Side-chain replacements in a minibinder against a DUF192 protein

The target was a DUF192 domain-containing protein from Rhodothermales.

Target sequence: MKRILITAIAVTLLQGCSSEPEELARGELDFLDTDGRVIRTIEVEFAEDDAARERGLMHRRQLTLSEGMLFIFPVPDSLSFWMANTPLPLDIMFVGADSGIVNIAKRTTPLSREHIRSTDLAQYVVEVRGGFSDRFGIDTSTRVRWTKLSD

Starting binder sequence: DEKKELVEKLYEKYKKKLLKIIKTAKDTEDAKKRFAKLRDELFEDVMDSGKLASSHYNKINARLSPIFRKWLKENQ

Predicted structure:
């Protein structure tokens, strides 16, 4: 009965496998018109590492018009996504290193294999509820800015 | 782990294809078109794996695209 250490090791390994809805950093994101006026402000969760970006909004069943996710990539590149594991229709906005919107995929089809691509180099992606862009007049003339909230 | 192994296998497969493109391209415009098509093929392979997400495609491409950009700079 001296193999309780094996059980303790297994429990330790299970701690390493605990589900990681690690609390993502939060902040505010402004959509700006060509004059720099705020069109709308939303609360965003920040997806800044590989695990957060992989997870995205994959299990989210609801998203209000005041919420979104900001994906941050290390460098600008051609970005591509699909909706295979996303049950909500989204507006997906590809954002260049200069904070300008490059293109918007509007009202994406849930669970689709459709290729959703940036049309030029993008470094950030904003995901919001499907129909958001039309509702608030967001287009490729729009810029974004954000601030992380600190405690 | 299984995802990391698959990502590395896909990277190596597509790196070989990219190196063939830059070796055999007629000019930089031909290379750009062929690399764009190659990225679409990679995207389909990542999706068809049934085990990976879009983030894995973007991660693999982030390793491929610097190779191509370096070649473009040297051939312009």

Every structure and outcome described here came from a computed prediction of the interface, and none from a laboratory measurement.

The first variant of the starting binder was F43L+K59D. F43, on helix 2, lay against target S80, F81, W82 and H115, while K59, on helix 3, formed a salt bridge with target D50. Computed binding went down sharply, and the starting design remained the baseline. The binder could no longer be placed reliably. Leucine offered less surface than the ring, and aspartate probably repelled target D50, but the two effects could not be separated.

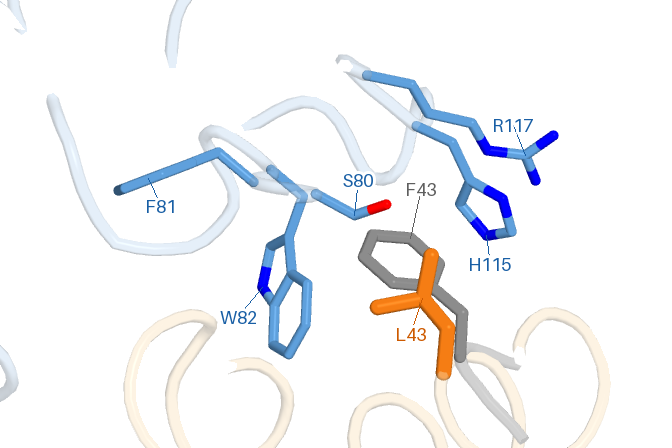
Binder replacement F43L beside target S80, F81, W82 and H115, with the old side chain gray, the new one orange and target residues blue. The close-ups each come from a single predicted structure, whose polar contacts are dashed; a bond that most other predictions lack is treated as absent in the text.

In K3G+N58E, K3 on helix 1 had paired with target E54, and N58 on helix 3 had touched target F73 and L79 while hydrogen bonding to the backbone of target S80. The pair was predicted to be very damaging. No dependable bound arrangement emerged. Glycine could not keep the salt bridge, and glutamate may have brought an unpartnered charge against a nonpolar patch.

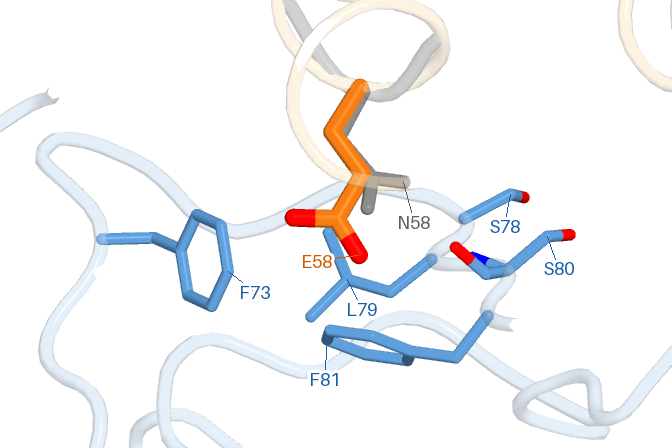
N58E, laid onto the baseline's pose, near target F73, L79 and S80.

D40W+F43V+N61H changed F43 again, along with D40, the helix 2 partner of target R117, and N61, which hydrogen bonded from helix 3 to target D77 and the backbone of target S78. It came out far behind in the prediction. The binder's position became uncertain, plausibly because a charge pair, a broad packing surface and a hydrogen-bonding amide were removed together.

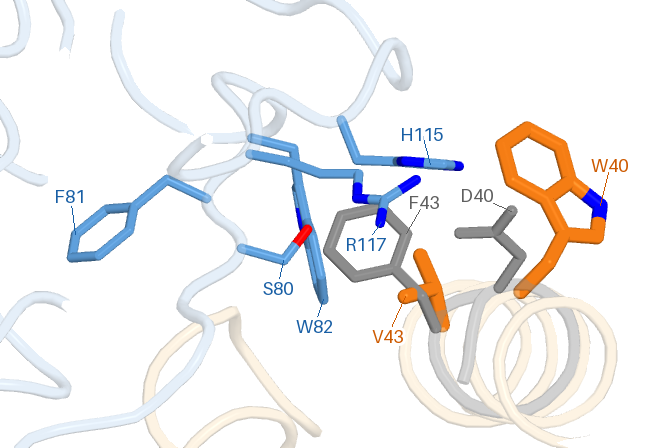
F43V and D40W beside target S80, F81, W82, H115 and R117.

K3N+H56S altered two neighbors of target E54: K3, its salt-bridge partner, and H56, which rested against it from helix 3. The pair was predicted to be tolerated, with about the same result as the baseline, and was not kept. Neither new residue held a lasting target contact, but binder A53 now met target E54 and binder R39 met target S78. Either the old contacts mattered little or the new ones compensated.

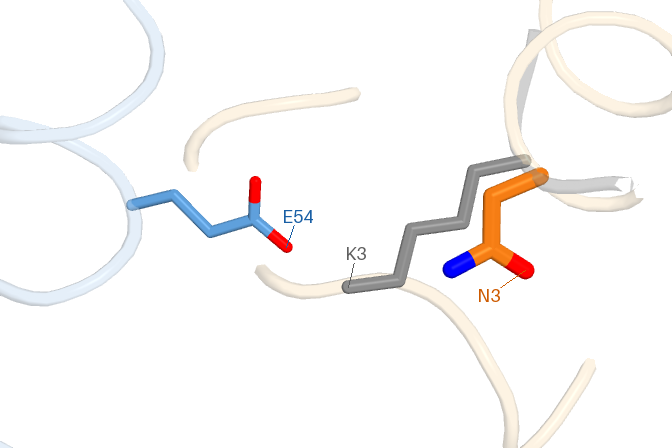
K3N shown with target E54.

In I22L+S55A, I22 on helix 1 had no regular contact with the target, whereas S55 on helix 3 sat against target R53 and E54. Computed binding went up, and this variant became the baseline. A55 kept the same neighbors and L22 gained none, so the contacts did not explain the gain. Both new residues generally favor helices and may have steadied the fold.

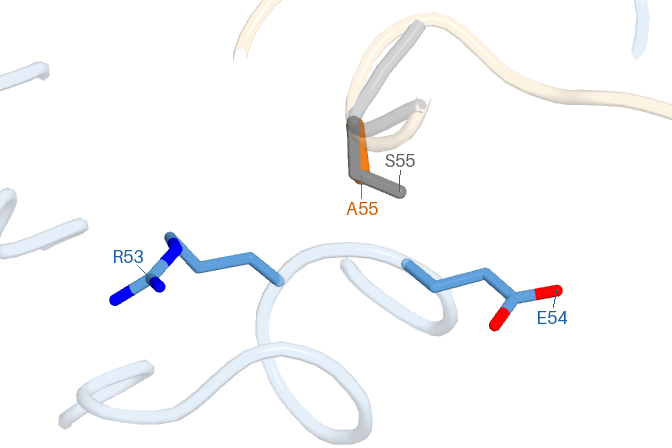
S55A next to target R53 and E54.

F43M+H56R replaced the ring that covered target S80, F81, W82 and H115, and the histidine beside target E54. The prediction put it far behind the new baseline. It yielded no trustworthy placement. Since H56 had already been exchanged with little effect, suspicion fell on flexible methionine as a poor substitute for a flat ring, though the long arginine could also have interfered.

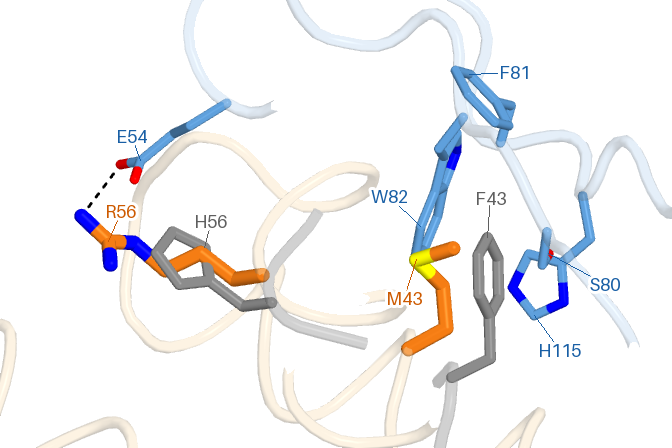
F43M and H56R with target E54, S80, F81, W82 and H115.

K20E+M47Q+A55S changed K20, on helix 1 outside the interface, and M47, which leaned from helix 2 on target W82 and R113. It also restored the serine beside target R53 and E54. The combination was predicted to be advantageous and became the baseline. Q47 preserved methionine's packing and added a hydrogen bond to the backbone of target R113, while S55 touched only target E54. Glutamine, similar in length to methionine but with a polar tip, was a plausible source of the gain, although it was not tested alone.

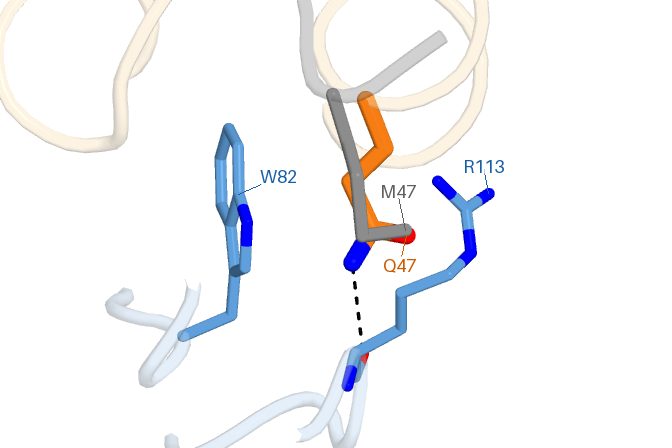
M47Q beside target W82 and R113.

In S55P+H56Q, S55 had rested on target E54 and H56 had only grazed it. Computed binding went down. P55 still touched target E54, and Q56 even formed a hydrogen bond to it, so lost contacts were not the explanation. Proline lacks a backbone amide hydrogen and may have strained this part of helix 3.

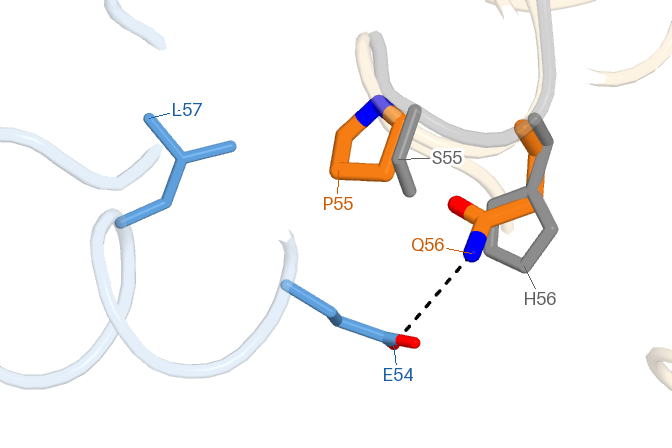
S55P and H56Q near target E54 and L57.

R39Q+Q47K+D48N lay wholly on helix 2. R39 had touched target S78, Q47 had engaged target W82 and R113, and D48 had formed a salt bridge with that same arginine. The set was predicted to be severely damaging. K47 retained the packing and backbone hydrogen bond, but Q39 and N48 had no stable partners, and binder F43 lost touch with target F81. Removing a negative charge while adding a positive one probably suited target R113 poorly.

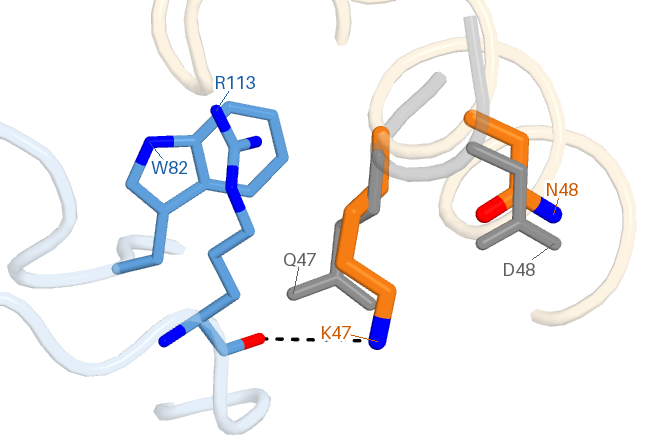
Q47K and D48N with target W82 and R113.

Q47K+A53S repeated the replacement beside target W82 and R113 and changed A53, a loop residue that brushed target W82. Computed binding fell steeply. K47 packed and hydrogen bonded at the same site, and S53 lightly touched target E54 and W82. However, binder D48, though unchanged, lost its salt bridge to target R113. This suggested that a lysine could keep its own contacts yet disturb a neighboring charge pair.

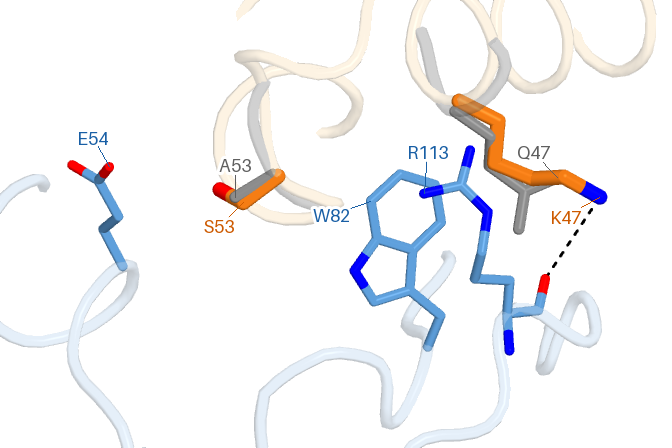
Q47K and A53S near target E54, W82 and R113.

S49T+P66A involved S49 on helix 2 and P66 on helix 3, neither of which consistently touched the target. It came out ahead in the prediction and was carried forward as the baseline. The new residues also stayed out of the interface, so contacts offered no explanation. Removing a proline may have made helix 3 more regular next to binder S65, though the threonine could have contributed too.

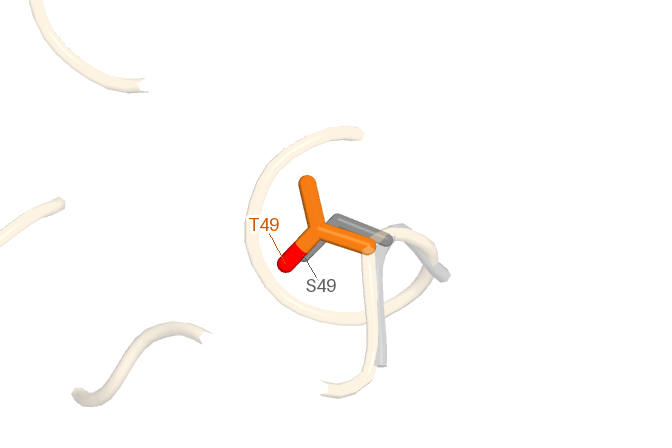
S49T, with no target residue close enough to be drawn.

D40H+D48E+K59R changed the binder's salt-bridge partners for target R117, R113 and D50, respectively. Computed binding went down by a large margin. R59 maintained its bridge, but H40 traded its own for a hydrogen bond to target H115, E48 scarcely reached target R113, and binder K3 parted from target E54. The aspartates seemed the likelier losses, and at position 48 keeping the charge on a longer side chain had not preserved the pairing.

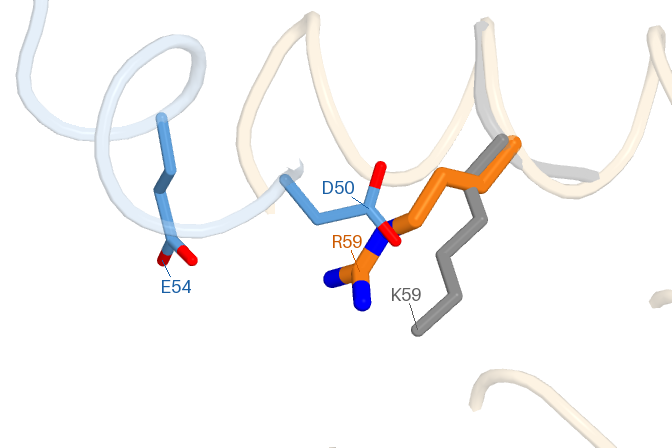
K59R beside target D50 and E54.

In L52P+S65A, the loop residue L52 had made glancing contact with target W82, and S65 on helix 3 had hydrogen bonded to target D77. The variant fell far behind in the prediction. The binder adopted a different pose, with P52 against target D98 and A65 just reaching target T147 and K148. A stiffer loop, a missing hydroxyl or both may have made the original site less favorable.

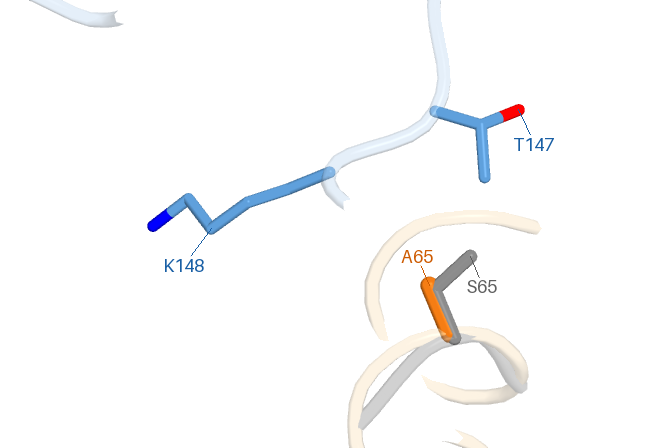
S65A near target T147 and K148, with the old binder laid onto the new pose.

S65R+R69W replaced the same serine partner of target D77, together with R69, which skimmed target V75, P76 and D77 from farther along helix 3. It was predicted to be highly damaging. No convincing complex was obtained. Arginine might have been expected to pair with target D77, but two bulky replacements perhaps crowded a loop that a small hydroxyl had fitted.

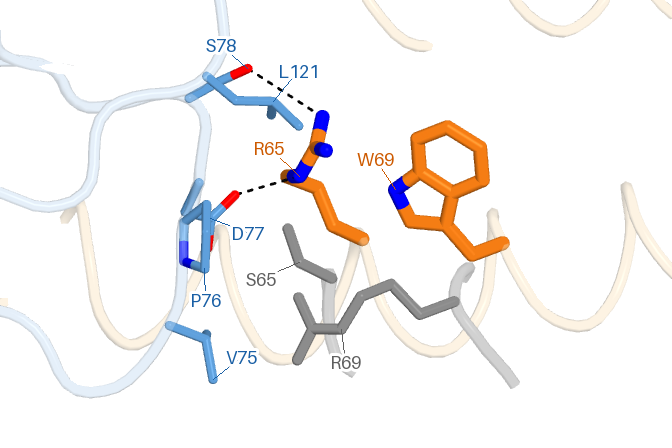
S65R and R69W with target V75, P76, D77 and S78.

D1N+Q47M changed the binder's first residue, which had no lasting target contact, and reversed the earlier replacement beside target W82 and R113. Computed binding went down. N1 remained uninvolved, and M47 packed on both target residues but lacked the hydrogen bond to the backbone of target R113. Together with the earlier gain, this supported a role for that bond, although both comparisons included other replacements.

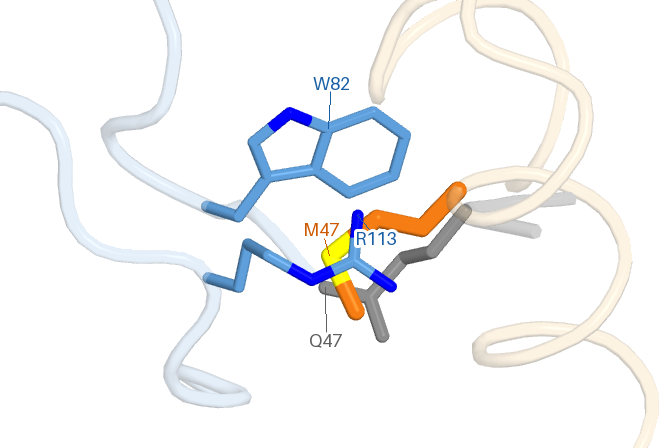
Q47M next to target W82 and R113.

F43R+Q47K replaced both the ring lying across target S80, F81, W82 and H115 and the glutamine at target W82 and R113. It came out behind in the prediction. R43 hydrogen bonded to target S78, S80 and H115 but sat near the like charge of target R117, while K47 formed a salt bridge with target E114. Binder R39 gained a bridge to target D77, whereas binder K3 and D48 lost theirs and binder V46 left target W82. The new polar contacts may have partly repaid these losses, since the drop was smaller than in other variants at either position.

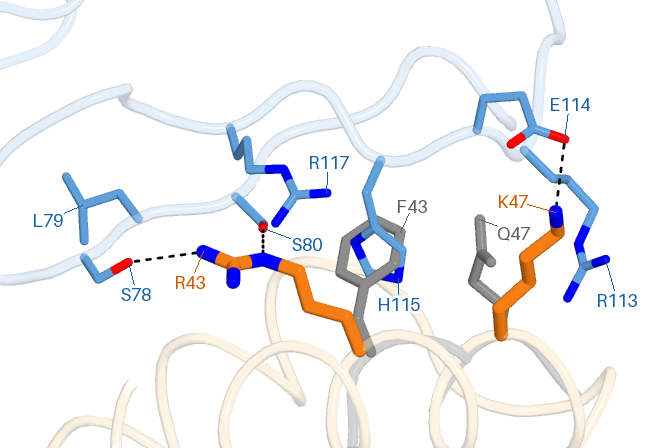
F43R and Q47K among target S78, S80, R113, E114, H115 and R117.

In K3E+N58Y+N61A, K3 had paired with target E54, N58 had engaged target L79 and the backbone of target S80, and N61 had bonded to target D77 and the backbone of target S78. Computed binding dropped greatly. The binder had no reliable position. Losing both amides probably loosened its hold on the target loop, and E3 may have added repulsion from target E54.

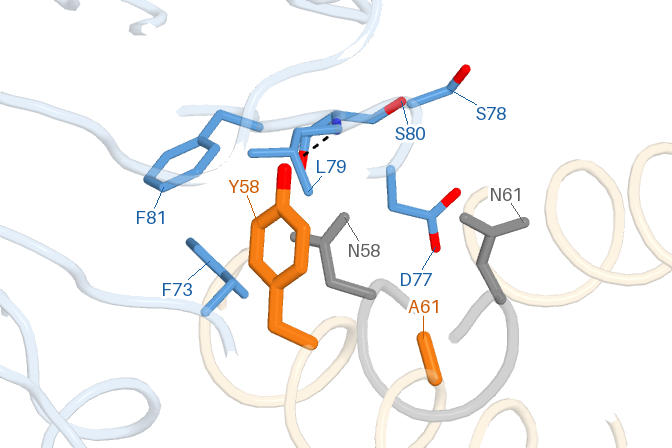
N58Y and N61A near target F73, D77, S78, L79 and S80.

Y57Q+N58L changed adjacent helix 3 residues: Y57 lay against target S80, and N58 bonded to that residue's backbone while touching target L79. The pair was predicted to be strongly damaging. Q57 hardly met target S80, and L58 packed against target F73 and L79 without the hydrogen bond. Binder Q47 gained a bond to target R113, but binder K3, V46 and H56 lost contacts. Nonpolar packing apparently could not make up for the missing amide and ring.

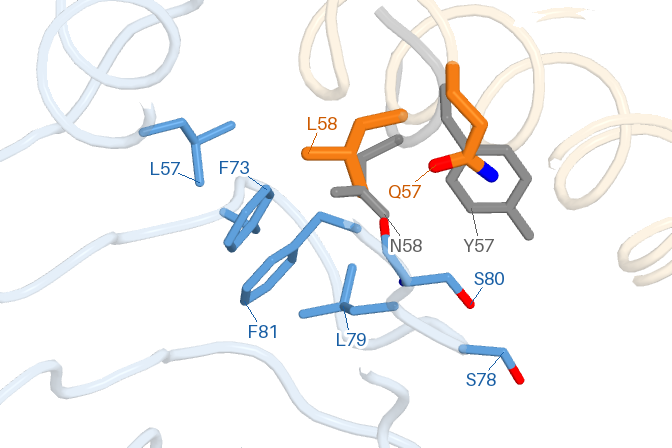
N58L and Y57Q beside target F73, L79 and S80.

The best design overall was the baseline established by S49T+P66A. It differed from the start by K20E+I22L+M47Q+S49T+P66A, position 55 having returned to serine. Its computed binding was far above that of the starting binder, and its interface was predicted with confidence.

Final binder sequence: DEKKELVEKLYEKYKKKLLEILKTAKDTEDAKKRFAKLRDELFEDVQDTGKLASSHYNKINARLSAIFRKWLKENQ

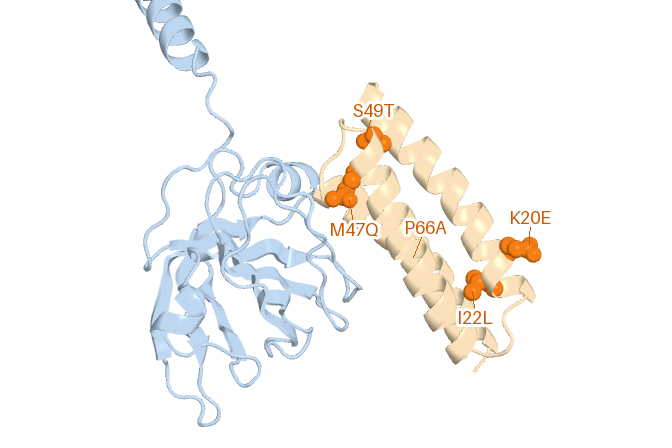
The whole final complex, with the target pale blue, the binder pale orange and the side chains that differ from the start as orange spheres.

The predictions favored a binder that laid helices 2 and 3 against the target's loops and hydrogen bonded to their exposed backbone. On helix 2, they preferred phenylalanine at 43, spanning target S80 to W82 and H115, and glutamine at 47, combining packing on target W82 with a bond to the backbone of target R113. Aspartates at 40 and 48 matched target R117 and R113. On helix 3, they favored asparagines at 58 and 61 for the backbone of target S80 and S78, tyrosine at 57, a small hydroxyl at 65 for target D77, and a positive residue at 59 opposite target D50. Binder V46 and S54 also met target W82 but were never varied. Because replacements always came in groups, each of these preferences remained an inference.

The predictions disfavored variants that removed the ring at 43, put lysine at 47, disturbed the two aspartates, gave up the asparagines, added bulk at 65 and 69, or introduced proline at 52 or 55. They were more forgiving of small polar residues at binder positions 3 and 56, near target E54. The favored route was to preserve the central contacts, add a backbone hydrogen bond without sacrificing packing, and make modest changes outside the interface, such as replacing a proline within a helix.